Researcher: A leucine near the target's C-terminus sits at the end of a strand, with the binder's first helix resting against it. The target is a DUF3850 domain-containing protein from Bacillota, and the binder is a 64-residue miniprotein.

Target sequence: MKVHHLKIKQVFFLAKLQGVKPFEIRKNDRDFQIGDMLVLHELDDYEKETGRTITQVINYVFEESEYLQKGYVIISGEMIGMQLSKD

Starting binder: MTLADIPRAVARLLQRRGMSSDERLRALERIVRRAARENPRIRAEPRRLPDGAVLLTYREEPPQ

Here is the predicted structure of the unmutated complex.
């Protein structure tokens, strides 16, 4: 089991909490596997980390398709937790 | 009540202004208590970290 730390813009962070953006499209540069964890770090409008995170366990990996640019992956997971910033 | 209702409630909480860290934790605890009342298979653990951040973990136990 690996833990992957990714950055996510605030609008998409909120959309994930709301359940309307259940996926990530990312460069497959770290071998995402089912059962791995994603820790998504929210960024503010200045691309600085806010300190809030979402944690997901990967449950689906879609890759190597004519419908994806080579080297990219679509990943989704079950949300199992979050960290809310102190401020 | 489904597991997805927890992050939805948190999204609404995060859009409120003027909340202290303590107020946010108490609001999160209310969200968790409501979810557990409406779905007894939900397990959720809000926790304050040493730096003042709040960590929430949760899961839904499988049906019998």
């Amino acid at each position: 089991m690996k833990v992957h730390h990714l950055k996510i813009k605030q609008v998409f962070f909120l959309a994930k909490l709301q359940g309307v953006k259940p996926f990530e499209i990312r460069k497959n540069d770290r071998d995402f596997q089912i059962g791995d964890m994603l820790v998504l770090h929210e960024l503010d409008d200045y691309e600085k980390e806010t300190g809030r995170t979402i944690t997901q366990v990967i449950n689906y990996v879609f890759e190597e398709s004519e419908y994806l640019q080579k080297g990219y992956v679509i990943i989704s997971g079950e949300m199992i937790g979050m960290q809310l910033s102190k401020d | 009540m489904t597991l997805a209702d927890i992050p939805r409630a948190v999204a609404r909480l995060l859009q409120r202004r003027g909340m202290s860290s303590d107020e946010r934790l108490r609001a999160l605890e209310r969200i968790v208590r409501r979810a557990a009342r409406e779905n007894p298979r939900i397990r959720a653990e809000p926790r304050r970290l040493p730096d003042g951040a709040v960590l929430l973990t949760y899961r839904e136990e499988p049906p019998q």

Modeller: Every structure and binding effect we discuss is computed, not measured. At the start, the binder's third strand pairs through backbone hydrogen bonds with target Ile80, Met82 and Leu84, while its first helix lies over target Leu17 and that same strand.

Researcher: Binder Val10 contacts target Met82 and Leu84, and binder Leu14 contacts target Arg52 and Leu84. Is a variant with V10I and L14M worth synthesizing for tighter binding?

Modeller: No, it is predicted to bind far worse, and no reliable complex emerges. Both changes keep the hydrophobic character, so shape may be the problem, but this pair cannot separate their effects.

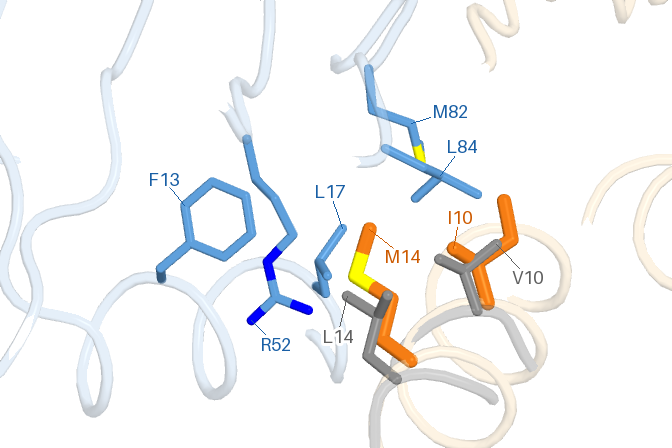
V10I and L14M near target Arg52, Met82 and Leu84, with old side chains gray, new ones orange and target residues blue. Dashes in these pictures mark polar contacts in a single prediction; the text counts only contacts that most of the models share.

Researcher: Binder Thr57 grazes target Ile80 and Gly81. Binder Tyr58 rests on target Met79 through Met82 and hydrogen-bonds to the Ile80 backbone. Would T57W with Y58M help or hurt?

Modeller: They are predicted to help, and this becomes the baseline. Trp57 covers target Thr55, Ile80 and Gly81. Met58 gives up Gly81 but keeps the other contacts and the backbone bond. Glycine leaves room that a broad ring could fill, though either change might supply the gain.

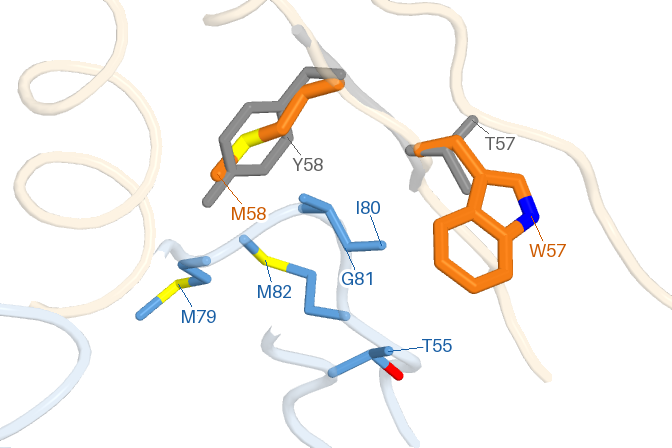
T57W and Y58M beside target Thr55 and Met79 through Met82.

Researcher: Binder Pro7 sits against target Leu17 and Met79, and binder Gln15 just brushes target Leu14 and Gln18. Could P7R with Q15N weaken the interaction?

Modeller: Yes, the prediction is much weaker binding, with no dependable placement. A long, charged arginine seems ill suited to that nonpolar spot, although Q15N may contribute.

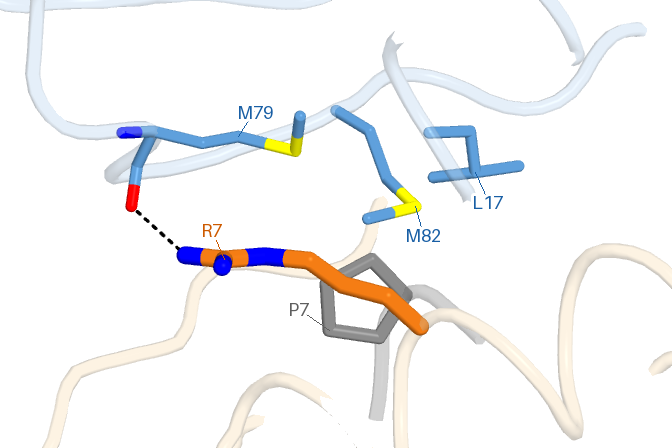
P7R near target Leu17, Met79 and Met82.

Researcher: Binder Arg24, in the second helix, hydrogen-bonds to the backbone of target Asp87. What is the impact of R24I?

Modeller: Predicted binding strength increases, so this joins T57W and Y58M in the baseline. Ile24 lies against target Leu84 and Lys86. Binder Leu28 now reaches Leu84 too, and binder Gly18 makes a backbone hydrogen bond to Asp87. Enclosing the leucine in nonpolar side chains probably outweighs the arginine's lost bond.

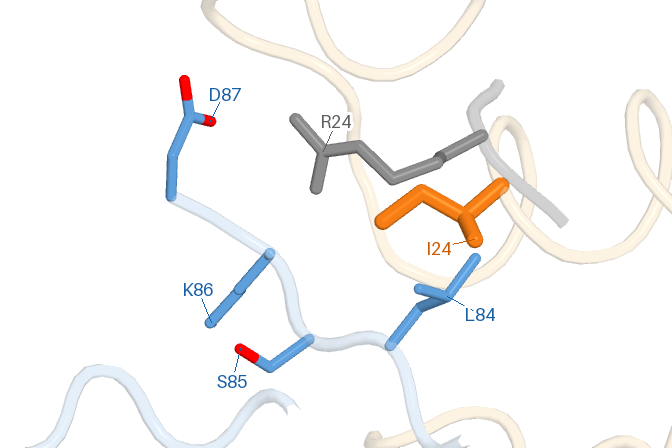
R24I beside target Leu84 through Asp87.

Researcher: Binder Leu55 makes only glancing contact with target Met82 and Gln83. Does L55T undermine what the baseline does well?

Modeller: No, it keeps pace in the predictions, and Leu55 stays. The threonine settles against target Gln83, but the binder's Gly18 bond to Asp87 and Ile24 contact with Lys86 disappear. Those shifts may offset each other.

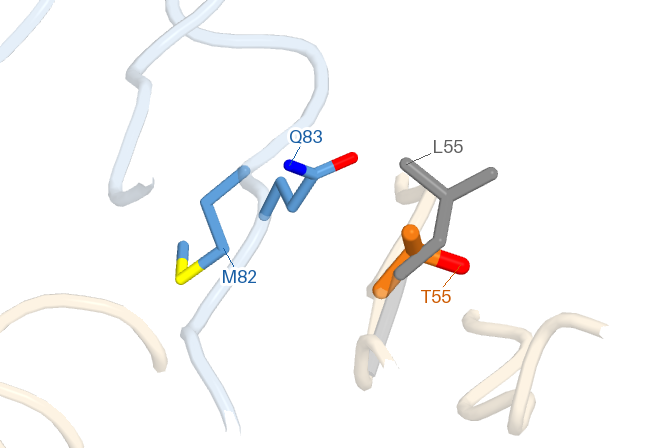
L55T beside target Met82 and Gln83.

Researcher: Binder Leu56 meets target Met82 through both its side chain and a backbone hydrogen bond. Would L56F be a gain or a loss?

Modeller: A large predicted loss, leaving no trustworthy binding mode. A rigid ring may need more room than is available and push the paired strands apart.

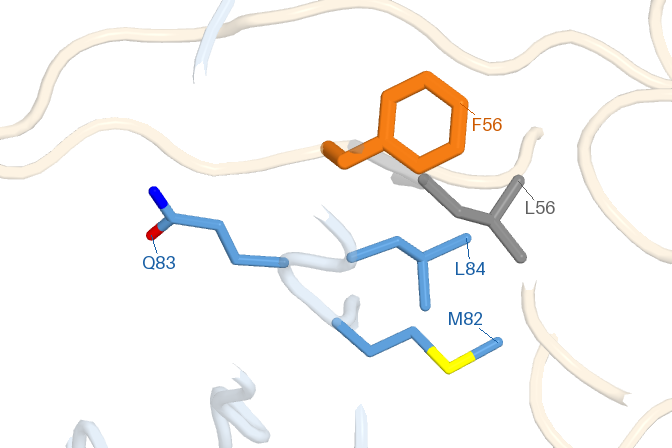
L56F near target Met82, Gln83 and Leu84.

Researcher: In the baseline, binder Gln15 has no lasting contact with the target. Is Q15E worth making?

Modeller: Probably not; predicted binding looks unchanged, so the baseline stands. Glutamate finds no steady partner either, which suggests the added charge stays in solvent.

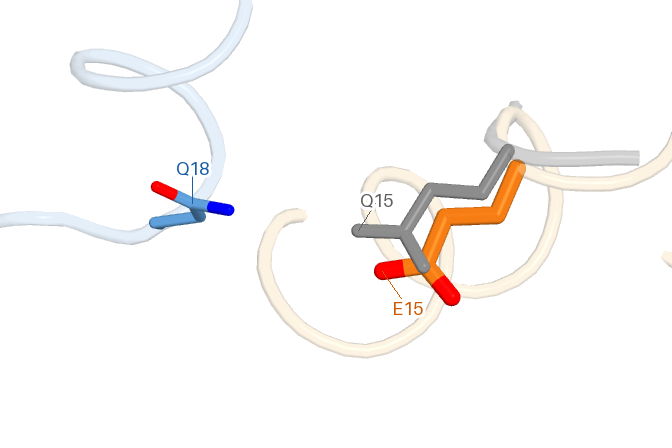
Q15E near target Gln18.

Researcher: Back to binder Pro7, against target Leu17 and Met79. Would P7K help or hurt?

Modeller: It is predicted to hurt badly. Lysine keeps Met79 but loses Leu17. Binder Arg8 loses its backbone bond to Leu17 and its contact with target Gln18, and binder Gly18 lets go of Asp87. New contacts from binder Val54 to target Ser85 and binder Leu55 to target Gln83 do not compensate. The compact proline probably lets the helix sit close to Leu17.

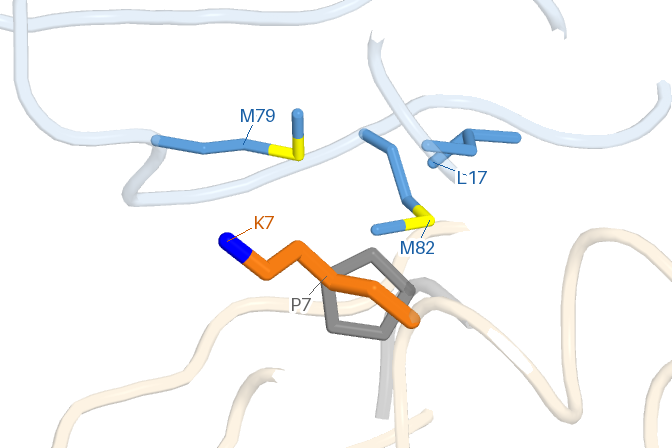
P7K near target Leu17, Met79 and Met82.

Researcher: Binder Leu3 only skims target Glu78. Could L3I weaken the interaction?

Modeller: Unlikely; modelled binding stays similar, and Leu3 remains. Isoleucine makes no consistent contact, so this position seems peripheral.

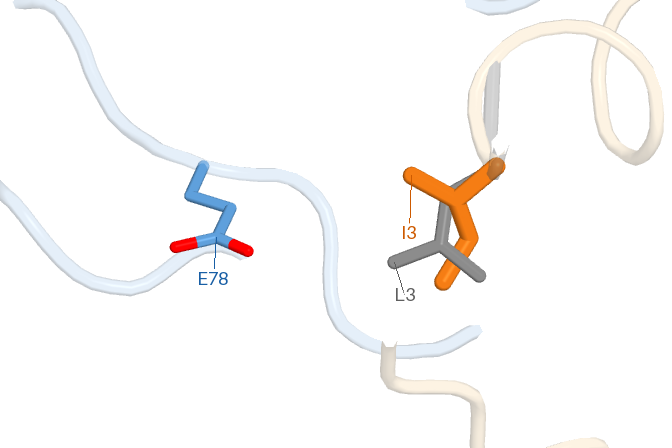
L3I near target Glu78.

Researcher: Binder Val54 pairs its backbone with target Leu84. What does V54M do to binding strength?

Modeller: It decreases sharply in the prediction, with no convincing complex. A backbone bond alone doesn't explain that, since methionine could make it too. Valine's branched side chain favors strands, however, and may hold this segment in shape for pairing.

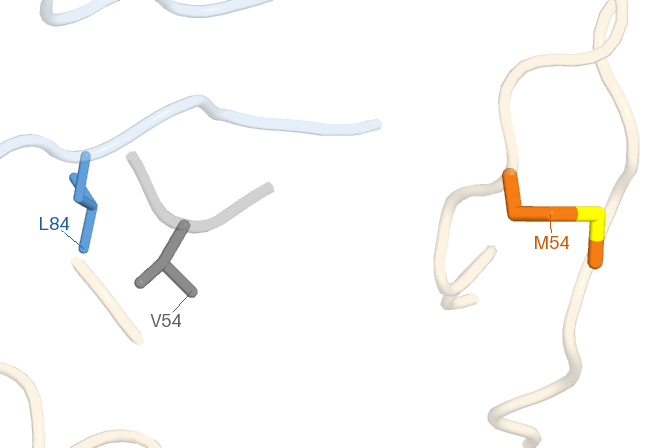
V54M beside target Leu84, with the variant laid onto the earlier design's pose.

Researcher: Binder Ala11 touches target Leu17, and binder Leu28 touches target Leu84. Do A11I and L28V together undermine the baseline?

Modeller: Yes, severely, by prediction, and the binder's position becomes uncertain. Isoleucine could crowd Leu17, while the shorter valine could fall short of Leu84. Both also suit helices less well, and the pair doesn't tell us which matters.

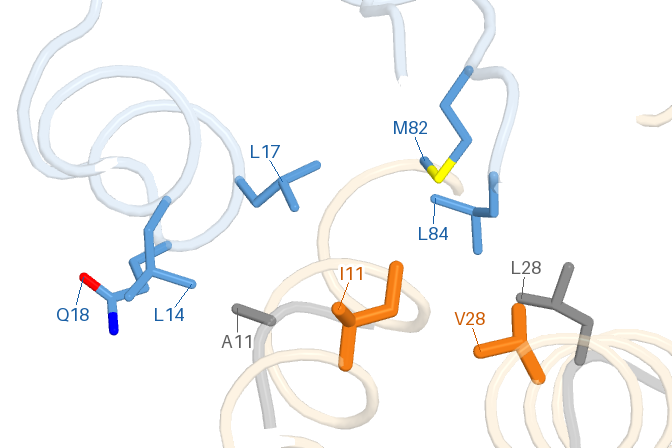
A11I and L28V near target Leu14, Leu17, Gln18, Met82 and Leu84, with the variant laid onto the earlier design's pose.

Researcher: Would A11V alone, at that same contact with target Leu17, be a gain or a loss?

Modeller: A heavy predicted loss, again without a reliable arrangement. Even valine may be too bulky where the helix approaches Leu17. That makes A11I a plausible cause of the previous result, without clearing L28V.

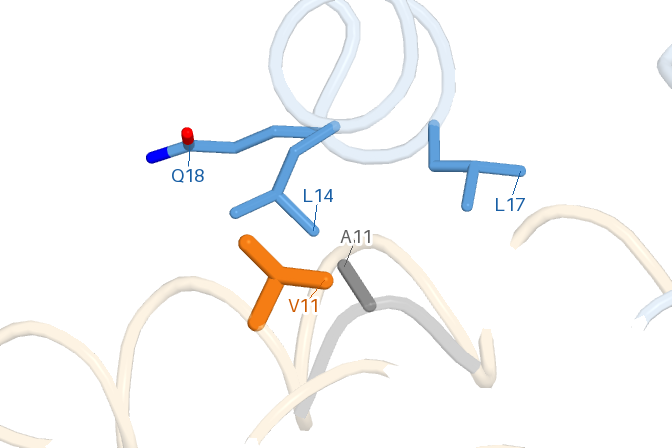
A11V near target Leu14, Leu17 and Gln18.

Researcher: Binder Ile24 lies against target Leu84 and Lys86. Is I24F worth synthesizing?

Modeller: Probably not; expected binding is about the same, so Ile24 stays. Phenylalanine keeps those contacts and adds target Ser85, and binder Leu49 reaches target Gln83. However, binder Leu14 loses Leu84 and binder Gly18 loses its Asp87 bond. There appears to be room for a larger hydrophobic group, but no net benefit.

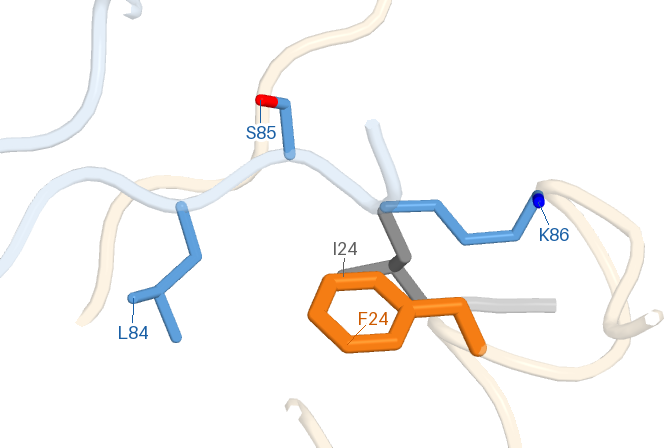
I24F beside target Leu84, Ser85 and Lys86.

Researcher: Would P7I help or hurt, where the binder's proline meets target Leu17 and Met79?

Modeller: It should hurt greatly, as the prediction gives no credible complex. Isoleucine is uncharged, so charge cannot be the whole explanation at this position. Proline's compact ring, or its backbone constraint early in the helix, would account for all the replacements so far.

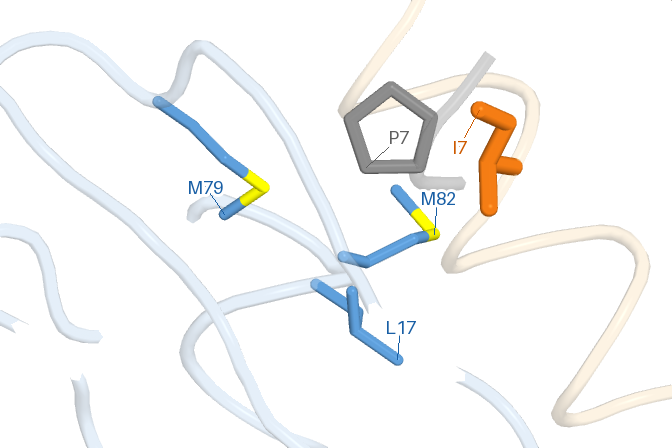
P7I near target Leu17, Met79 and Met82, with the variant laid onto the earlier design's pose.

Researcher: Binder Val10 rests on target Met82 and Leu84. Could V10I by itself weaken the interaction?

Modeller: Yes, predicted binding is weaker, and Val10 stays. Isoleucine touches the same residues, so the contacts don't explain it; the extra carbon may strain a snug fit. The drop is milder than with L14M included, hinting that L14M also costs something, though the baseline has changed since then.

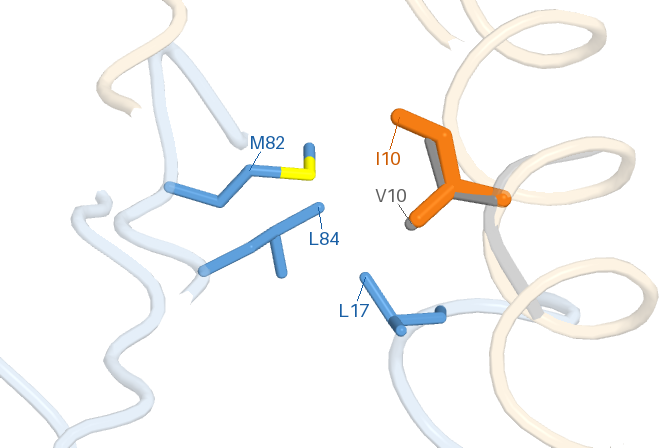
V10I near target Leu17, Met82 and Leu84.

Researcher: Binder Gln15 has no steady partner, and binder Leu55 lightly touches target Met82 and Gln83. What is the impact of combining Q15E and L55T?

Modeller: Predicted binding strength is essentially unaffected, and neither change is kept. In the binder, Glu15 remains unengaged, Thr55 meets target Gln83 and Pro7 gains target Met82, while Leu14 loses Leu84 and Gly18 loses its Asp87 bond. Contacts seem to be traded without an overall gain.

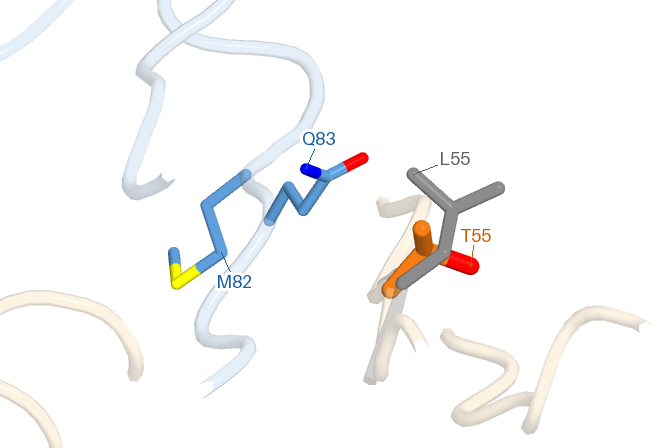
L55T beside target Met82 and Gln83.

Researcher: Which design comes out best overall?

Modeller: The one carrying R24I, T57W and Y58M. It is predicted to bind far better than the start, with a confidently modelled interface that also includes a salt bridge from binder Arg17 to target Asp87.

Final binder: MTLADIPRAVARLLQRRGMSSDEILRALERIVRRAARENPRIRAEPRRLPDGAVLLWMREEPPQ

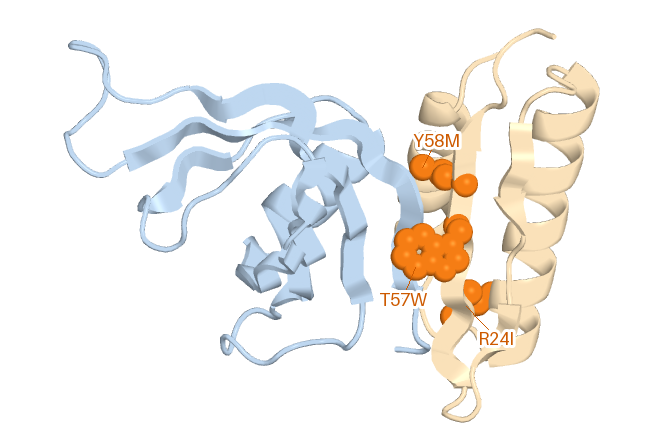
The whole final complex, with the target pale blue, the binder pale orange and side chains that differ from the start as orange spheres.

Researcher: What does this target want from a binder?

Modeller: The predictions favor a strand that pairs with target Ile80, Met82 and Leu84, using valine at binder position 54, leucine at 56, and tryptophan and methionine together at 57 and 58. They favor nonpolar cover around target Leu84 from binder Val10, Leu14, Leu28 and a hydrophobic residue at 24, where isoleucine and phenylalanine do about equally well.

Against target Leu17, they favor the binder's compact Pro7 and Ala11. Binder positions 3, 15 and 55 tolerate the changes tried, without gaining from them. Avoid replacing Pro7 or adding bulk at binder positions 10, 11, 54 and 56, where even another hydrophobic side chain is predicted to weaken binding.